Sequence edits to a minibinder against a Vibrio DUF7281 domain-containing protein

The target is a DUF7281 domain-containing protein from Vibrio.

Target sequence: MENQELFDRLDWLPASEPTSVIWYRGQLHNKLIDWLAPPQRSPFIYLFADYDGVGLNNYRRLKERLGERTTFWLMPNWRTLLTRYGQNKLWIDTAREFESFERNAGQWFEQEDELKALIQAMKRQGFALEQEAVWLNGEL

Starting binder: MKTLEEVIRELREEGYEVEKYENLPGMPVRGTHVIVRNLKNVDEVIDAFERVLKAYRAMGKKNLALTAELQ

In silico complex, binder last:
Amino acid sequence: MENQELFDRLDWLPASEPTSVIWYRGQLHNKLIDWLAPPQRSPFIYLFADYDGVGLNNYRRLKERLGERTTFWLMPNWRTLLTRYGQNKLWIDTAREFESFERNAGQWFEQEDELKALIQAMKRQGFALEQEAVWLNGEL
Amino acid sequence: MKTLEEVIRELREEGYEVEKYENLPGMPVRGTHVIVRNLKNVDEVIDAFERVLKAYRAMGKKNLALTAELQ
Repeated sequence: MENQELFDRLDWLPASEPTSVIWYRGQLHNKLIDWLAPPQRSPFIYLFADYDGVGLNNYRRLKERLGERTTFWLMPNWRTLLTRYGQNKLWIDTAREFESFERNAGQWFEQEDELKALIQAMKRQGFALEQEAVWLNGEL
Repeated sequence: MKTLEEVIRELREEGYEVEKYENLPGMPVRGTHVIVRNLKNVDEVIDAFERVLKAYRAMGKKNLALTAELQ
């Protein structure tokens, strides 16, 4: 909550806190996580991933290494996008990684109210959502 | 010190697909978004990110969105 509020404030942003949005498909390599680890490279990171087991597990791995620097970005209107453009095949194909996420998520996950809401919606509908759906917001 | 446009040109000459957008709708921050495609491995991702980030900071800009697609 505080990190998101800080990103929205202009006076905080001019204080030179660089922010990275990482759009990444596939398994997040440990070498890239190591490259991101120094705070000087990017003190705040939004991970923009597919909403599926692979993307969630990448988030877990990044969050556990980088802590509160890391936010799982929820695209605008994700509830509508998930319902309209969600894919059962993607949900099934990444189920193993999703189960790994659920088994291994730490106590930090207890405070992730919006991510929990996404996961609940995914489970309820049997859908995963590709990150390219963000471009379809213009059609809503 | 290289500009962002010089880095983008170099990356294109090296065979990458590079797109630049300003204030892409739906992004969590306003600013420049650079997308680099045709990256073969994580070392190429790190190299591209490092070059783009360095140039972006040299321009005095603060928020940067970086996207990489691995094959």

All structures and effects described here come from computational prediction rather than measurement.

1. F49V is expected to weaken binding greatly relative to the starting design, which serves as the first parent. Phe49, on the binder's second helix, rests against Leu32 and Trp35 of a target helix. With valine, no reliable bound arrangement emerges, suggesting that the smaller side chain cannot fill this hydrophobic site.

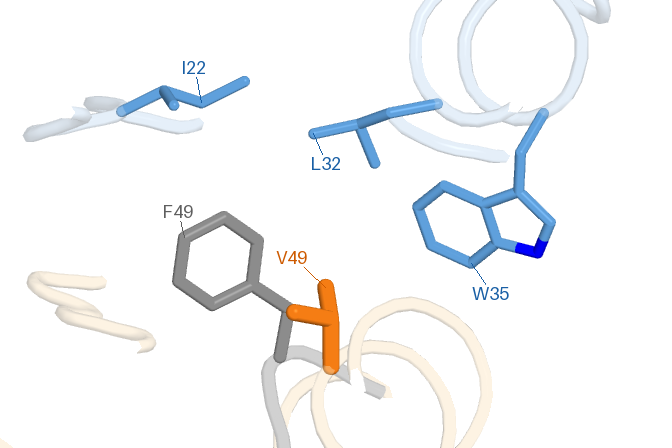
F49V beside target Ile22, Leu32 and Trp35, with the old side chain gray, the new one orange and target residues blue. Throughout, dashed lines are the polar contacts of just the one model drawn; a bond that most other predictions lack is treated as absent in the text.

2. Following R57Q, predicted affinity is about the same as the parent's. Arg57, further along that helix, hydrogen-bonds to the backbone of target Gln40, which glutamine only grazes. The bond appears dispensable here, but the edit is not kept.

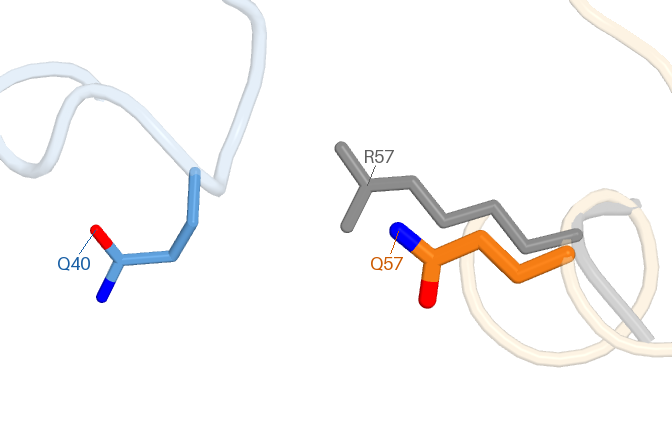
R57Q near target Gln40, with the old binder laid onto the new pose.

3. With L66F, the binder is expected to bind less tightly. Residue 66, in its third strand, retains backbone hydrogen bonds to target Val21 and Trp23. However, the binder shifts, parting its Val45 and Phe49 from target Leu32, and its Leu53 from target Arg41. The rigid ring probably crowds the neighbouring helix.

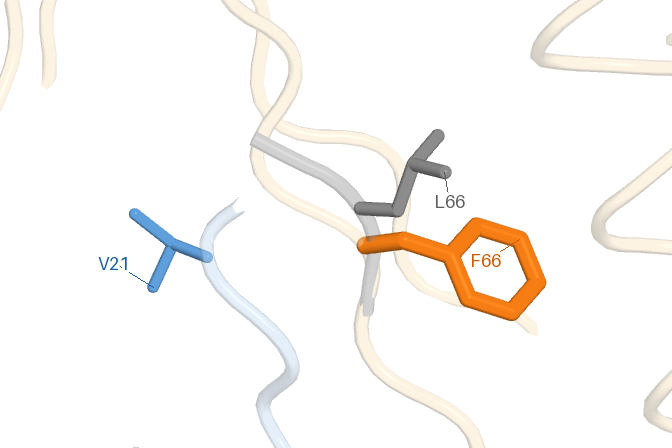
L66F beside target Val21.

4. For L66Q, predicted binding is essentially unchanged, and leucine stays. The same backbone bonds to target Val21 and Trp23 persist. Glutamine is polar but flexible and close to leucine in size, so shape may matter more than hydrophobicity here.

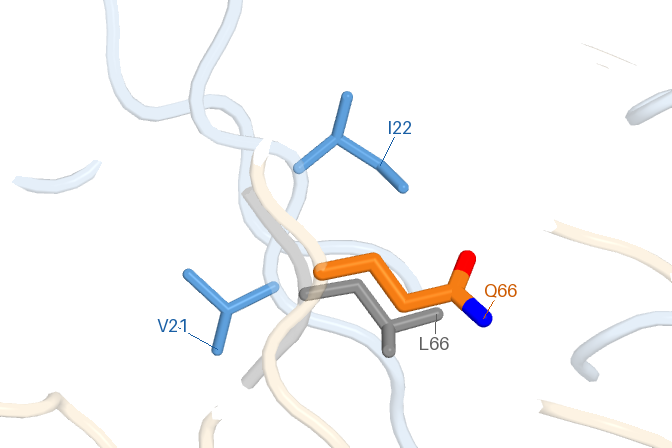
L66Q beside target Val21 and Ile22.

5. L53F is expected to improve binding. On the binder's second helix, leucine contacts target Arg41, whereas phenylalanine also reaches Trp35. A flat aromatic ring plausibly suits both the indole and the arginine. Binder Glu50 also gains a salt bridge to Arg41, and binder Met27 meets target Trp23. This design becomes the parent.

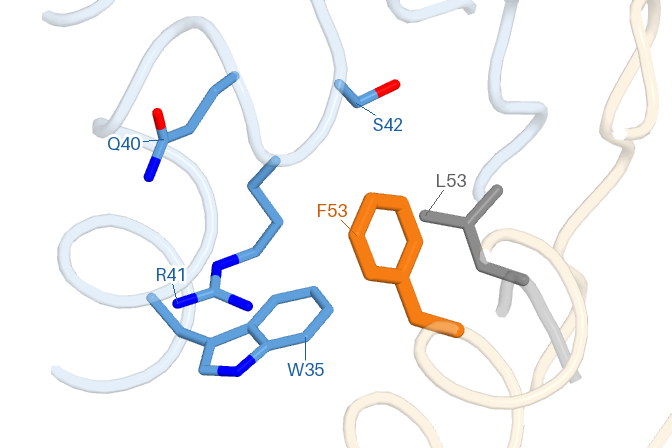
L53F among target Trp35, Gln40, Arg41 and Ser42.

6. Predicted affinity after A68G stays near the parent's. In this complex, alanine and glycine alike make only marginal contact from the third strand to target Trp23 and Tyr24, so the methyl group seems to contribute little. Binder Glu69 no longer lies near the like-charged target Glu132, without evident benefit. Alanine is retained.

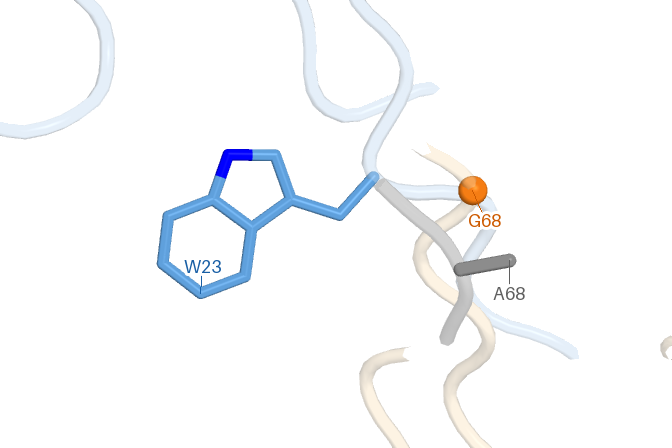
A68G beside target Trp23.

7. With T67S, the binder is expected to bind more tightly. Serine preserves this strand position's contact with target Trp23 and adds a hydrogen bond to that residue's backbone. Removing threonine's methyl group may let the hydroxyl approach more favorably. The parent now carries both L53F and T67S.

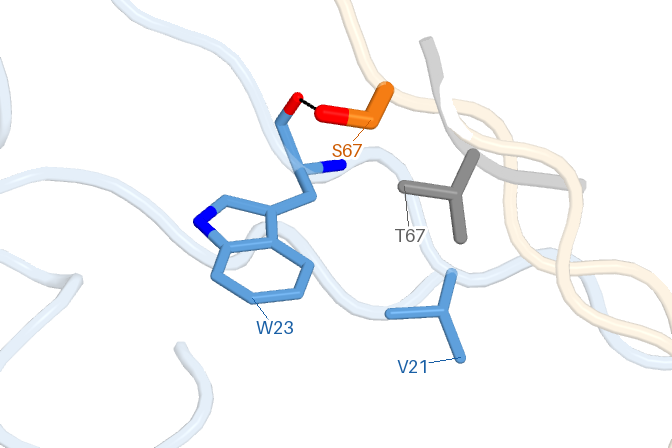
T67S beside target Val21 and Trp23.

8. For R57N, predicted binding deteriorates, and the edit is dropped. Arginine's hydrogen bond to the target Gln40 backbone gives way to no stable contact, and binder Ser67 loses its bond to target Trp23. Since glutamine was tolerated in an earlier parent, asparagine's shorter reach or poorer fit to a helix may matter more than the missing charge.

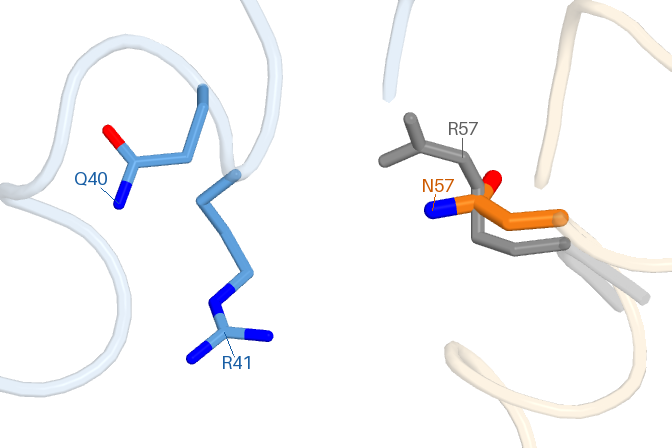
R57N near target Gln40 and Arg41.

9. F53W is expected to weaken binding. Tryptophan still lies against target Trp35 and Arg41 and adds a hydrogen bond to the Arg41 backbone. Yet the binder loop residues Leu24, Pro28 and Val29 lose their contacts with target Trp12, Leu13 and Ala15, respectively. The larger ring may alter how the whole binder sits, and phenylalanine is kept.

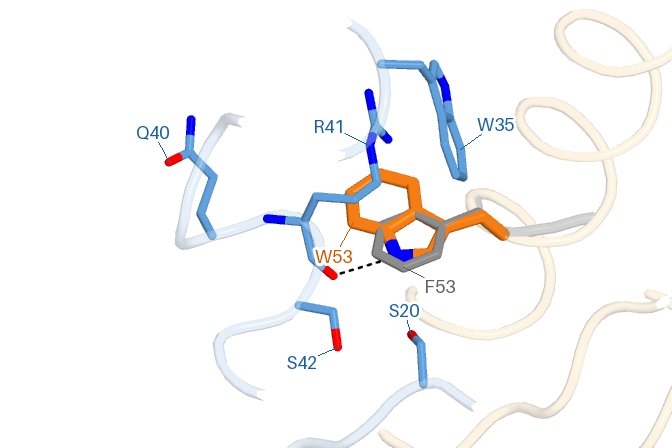
F53W among target Ser20, Trp35, Gln40, Arg41 and Ser42.

10. Following E50R, predicted affinity falls far below the parent's. From the second helix, Glu50 touches and hydrogen-bonds to target Trp35 and forms a salt bridge with Arg41. Arginine keeps only the packing and brings a positive charge near Arg41, which probably repels it. Binder Phe49 gains contact with target Ile22, but the loop loses contacts with target Trp12, Ala15 and Trp73. Glutamate stays.

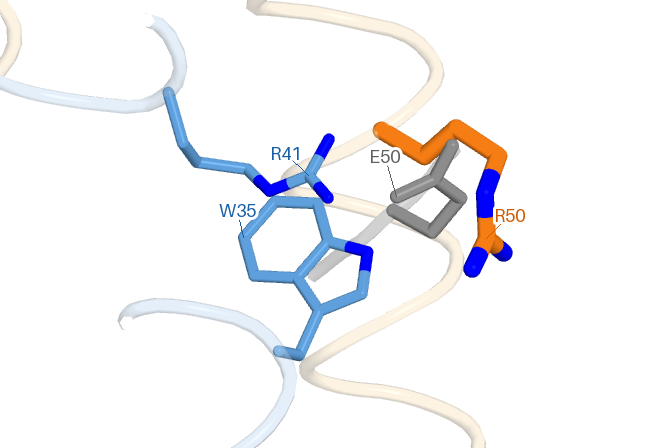
E50R beside target Trp35 and Arg41.

11. With L66F, now applied to the current parent, the binder is expected to bind less tightly. Leucine here nestles against target Ile22 and Trp35, while phenylalanine keeps only the backbone bonds to Val21 and Trp23. Binder Phe49 reaches Ile22 instead, apparently without compensating. The ring again seems a poor fit and is not adopted.

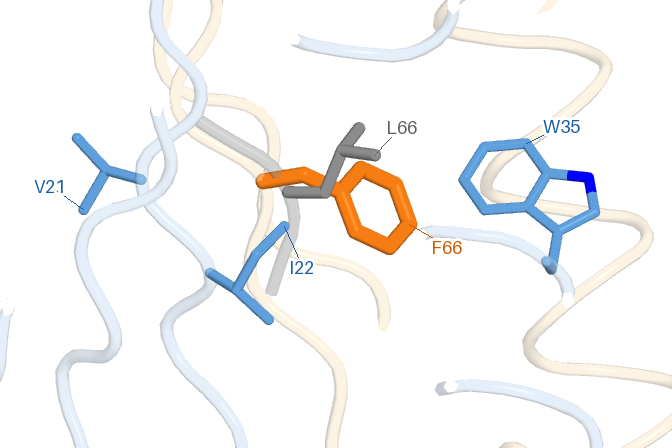
L66F beside target Val21, Ile22 and Trp35.

12. For M27F, predicted binding deteriorates sharply. Met27, in the binder loop, lies against target Trp23 and Phe48. Phenylalanine keeps Trp23 but exchanges Phe48 for Val21 and Trp73, and the loop loses backbone hydrogen bonds to target Trp12, Leu13 and Trp73. A rigid ring seemingly cannot follow methionine's path among these aromatics, so the parent stands.

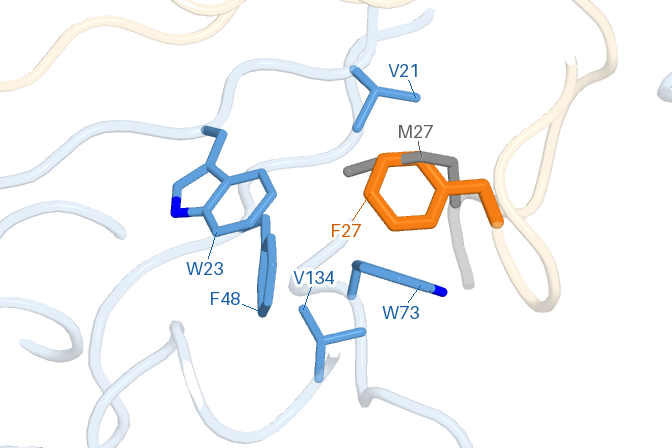
M27F among target Val21, Trp23, Phe48, Trp73 and Val134.

13. L64R is expected to weaken binding greatly. This third-strand position keeps its backbone bonds to target Thr19 and Val21, and arginine adds one to the backbone of Arg41. Binder Met27 and Phe49 gain packing, but the loop loses its hydrogen bonds to target Trp12 and Trp73. Placing a long, positive side chain near Arg41 may displace the binder. Leucine is retained.

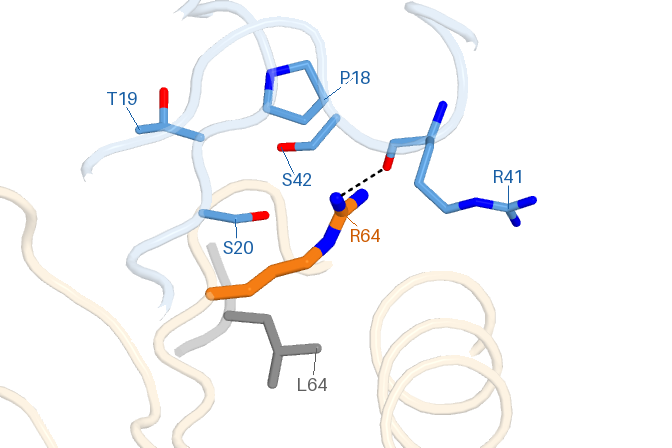
L64R among target Pro18, Thr19, Ser20, Arg41 and Ser42.

14. Predicted affinity after E69G decreases steeply. Glu69, late in the third strand, lies along target Arg25 and forms a salt bridge with it, whereas glycine makes no lasting contact. Loop contacts with target Trp12 and Leu13 also vanish, although binder Arg57 gains a bond to the target Arg41 backbone. Lost packing and a floppier strand are both plausible causes, and the edit is discarded.

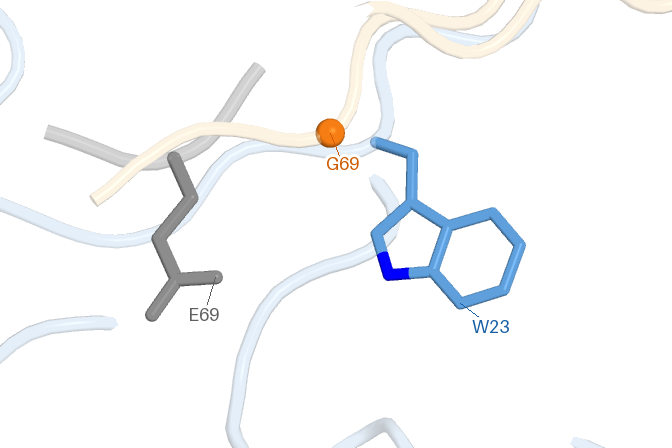
E69G near target Trp23, with the old binder laid onto the new pose.

15. With A68V, the binder is expected to bind far less tightly. In this parent, Ala68 touches target Tyr24 and forms backbone bonds with Trp23 and Arg25. Valine loses the Arg25 bond, and contacts with target Trp12, Ala15 and Gln40 disappear elsewhere. Given the earlier tolerance of glycine, branched bulk probably holds the strands apart. Alanine stays.

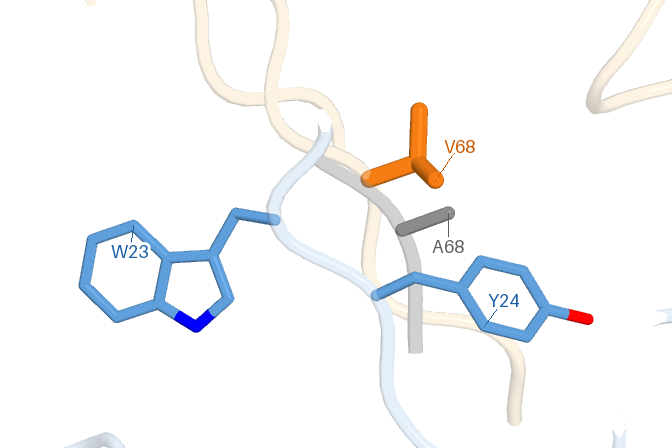
A68V beside target Trp23 and Tyr24.

16. For E69Q, predicted binding is about level with the parent, which is retained. Glutamine still lies along target Arg25 and trades the salt bridge for a hydrogen bond to target Glu132. Binder Lys62 and Leu66 lose contacts with target Thr19 and Ile22, respectively. Set against glycine, this suggests that a long polar side chain matters more than its charge.

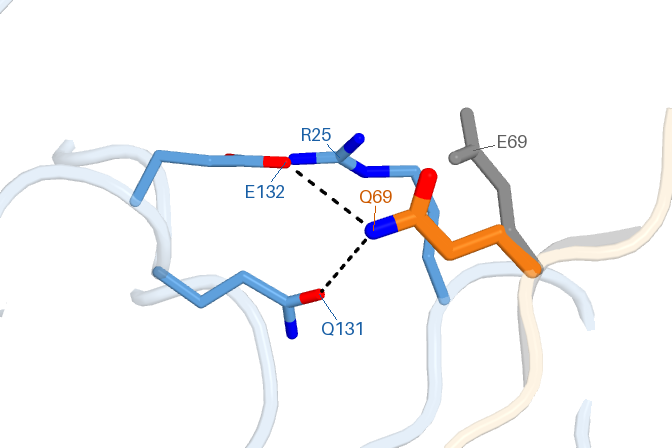
E69Q beside target Arg25, Gln131 and Glu132.

17. M27L is expected to weaken binding greatly, and is not carried forward. Leucine touches target Trp23 and Phe48 as methionine does, so the local contacts do not explain the result. Contacts with target Trp12, Ala15 and Gln40 are lost elsewhere. As with phenylalanine, a less pliable side chain may unsettle the loop.

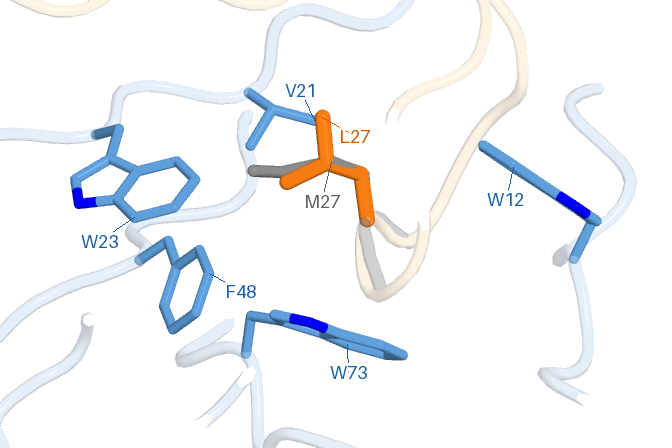
M27L among target Trp12, Val21, Trp23, Phe48 and Trp73.

18. Following L66I, predicted affinity decreases, and leucine is kept. Isoleucine preserves the backbone bonds but not the packing on target Ile22 and Trp35. Binder Phe49 and Arg57 gain contacts, while the loop loses those with target Trp12, Leu13 and Ala15. Branching next to the backbone, which leucine and glutamine both lack, may fit poorly here.

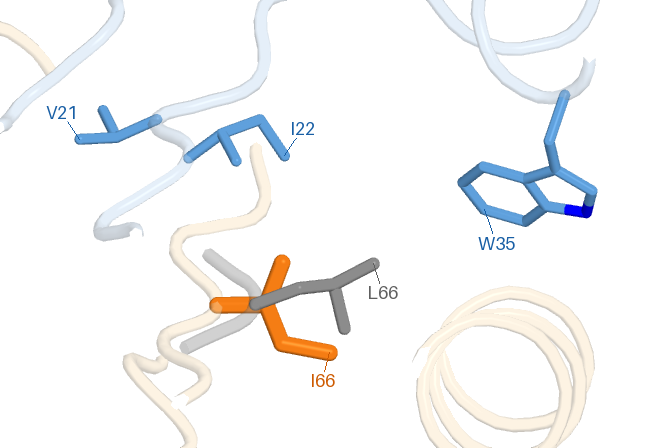
L66I beside target Val21, Ile22 and Trp35.

The best design overall carries L53F and T67S. It is predicted to bind far better than the starting design, with a confidently modelled interface.

Final binder: MKTLEEVIRELREEGYEVEKYENLPGMPVRGTHVIVRNLKNVDEVIDAFERVFKAYRAMGKKNLALSAELQ

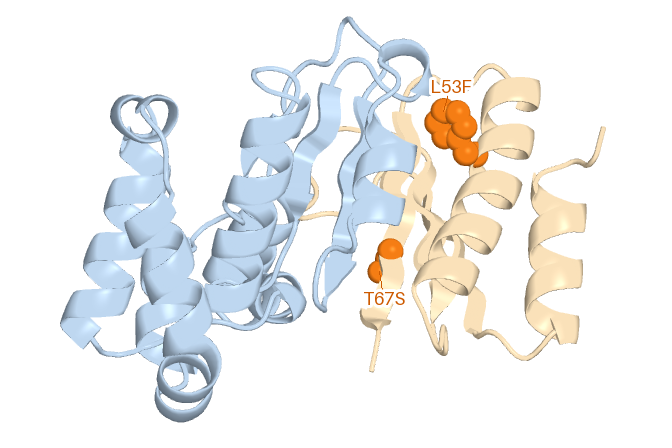
The final complex, with the target pale blue, the binder pale orange and the side chains changed by L53F and T67S as orange spheres.

The predictions favor a binder whose third strand pairs with the target backbone from Thr19 to Arg25. Along that strand, they favor leucine over arginine at 64, leucine at 66 (with glutamine tolerated in the starting design), serine at 67, a small residue at 68, and glutamate or glutamine at 69. On the binder's second helix, they favor phenylalanine at 49 and 53 against target Leu32, Trp35 and Arg41, glutamate at 50 opposite Arg41, and a long polar residue at 57. In the binder loop, they favor flexible methionine at 27 against target Trp23 and Phe48.

Changes predicted to cost affinity include shrinking binder residues 49, 57 or 69 too far, adding bulk at 66 or 68, and enlarging 53 beyond phenylalanine. So do positive charge at 50 or 64, isoleucine at 66, and leucine or phenylalanine at 27. Many of these also loosen the loop's hold on target Trp12, Leu13, Ala15 or Trp73, so the predictions favor a new local hydrogen bond only when the rest of the interface stays in place.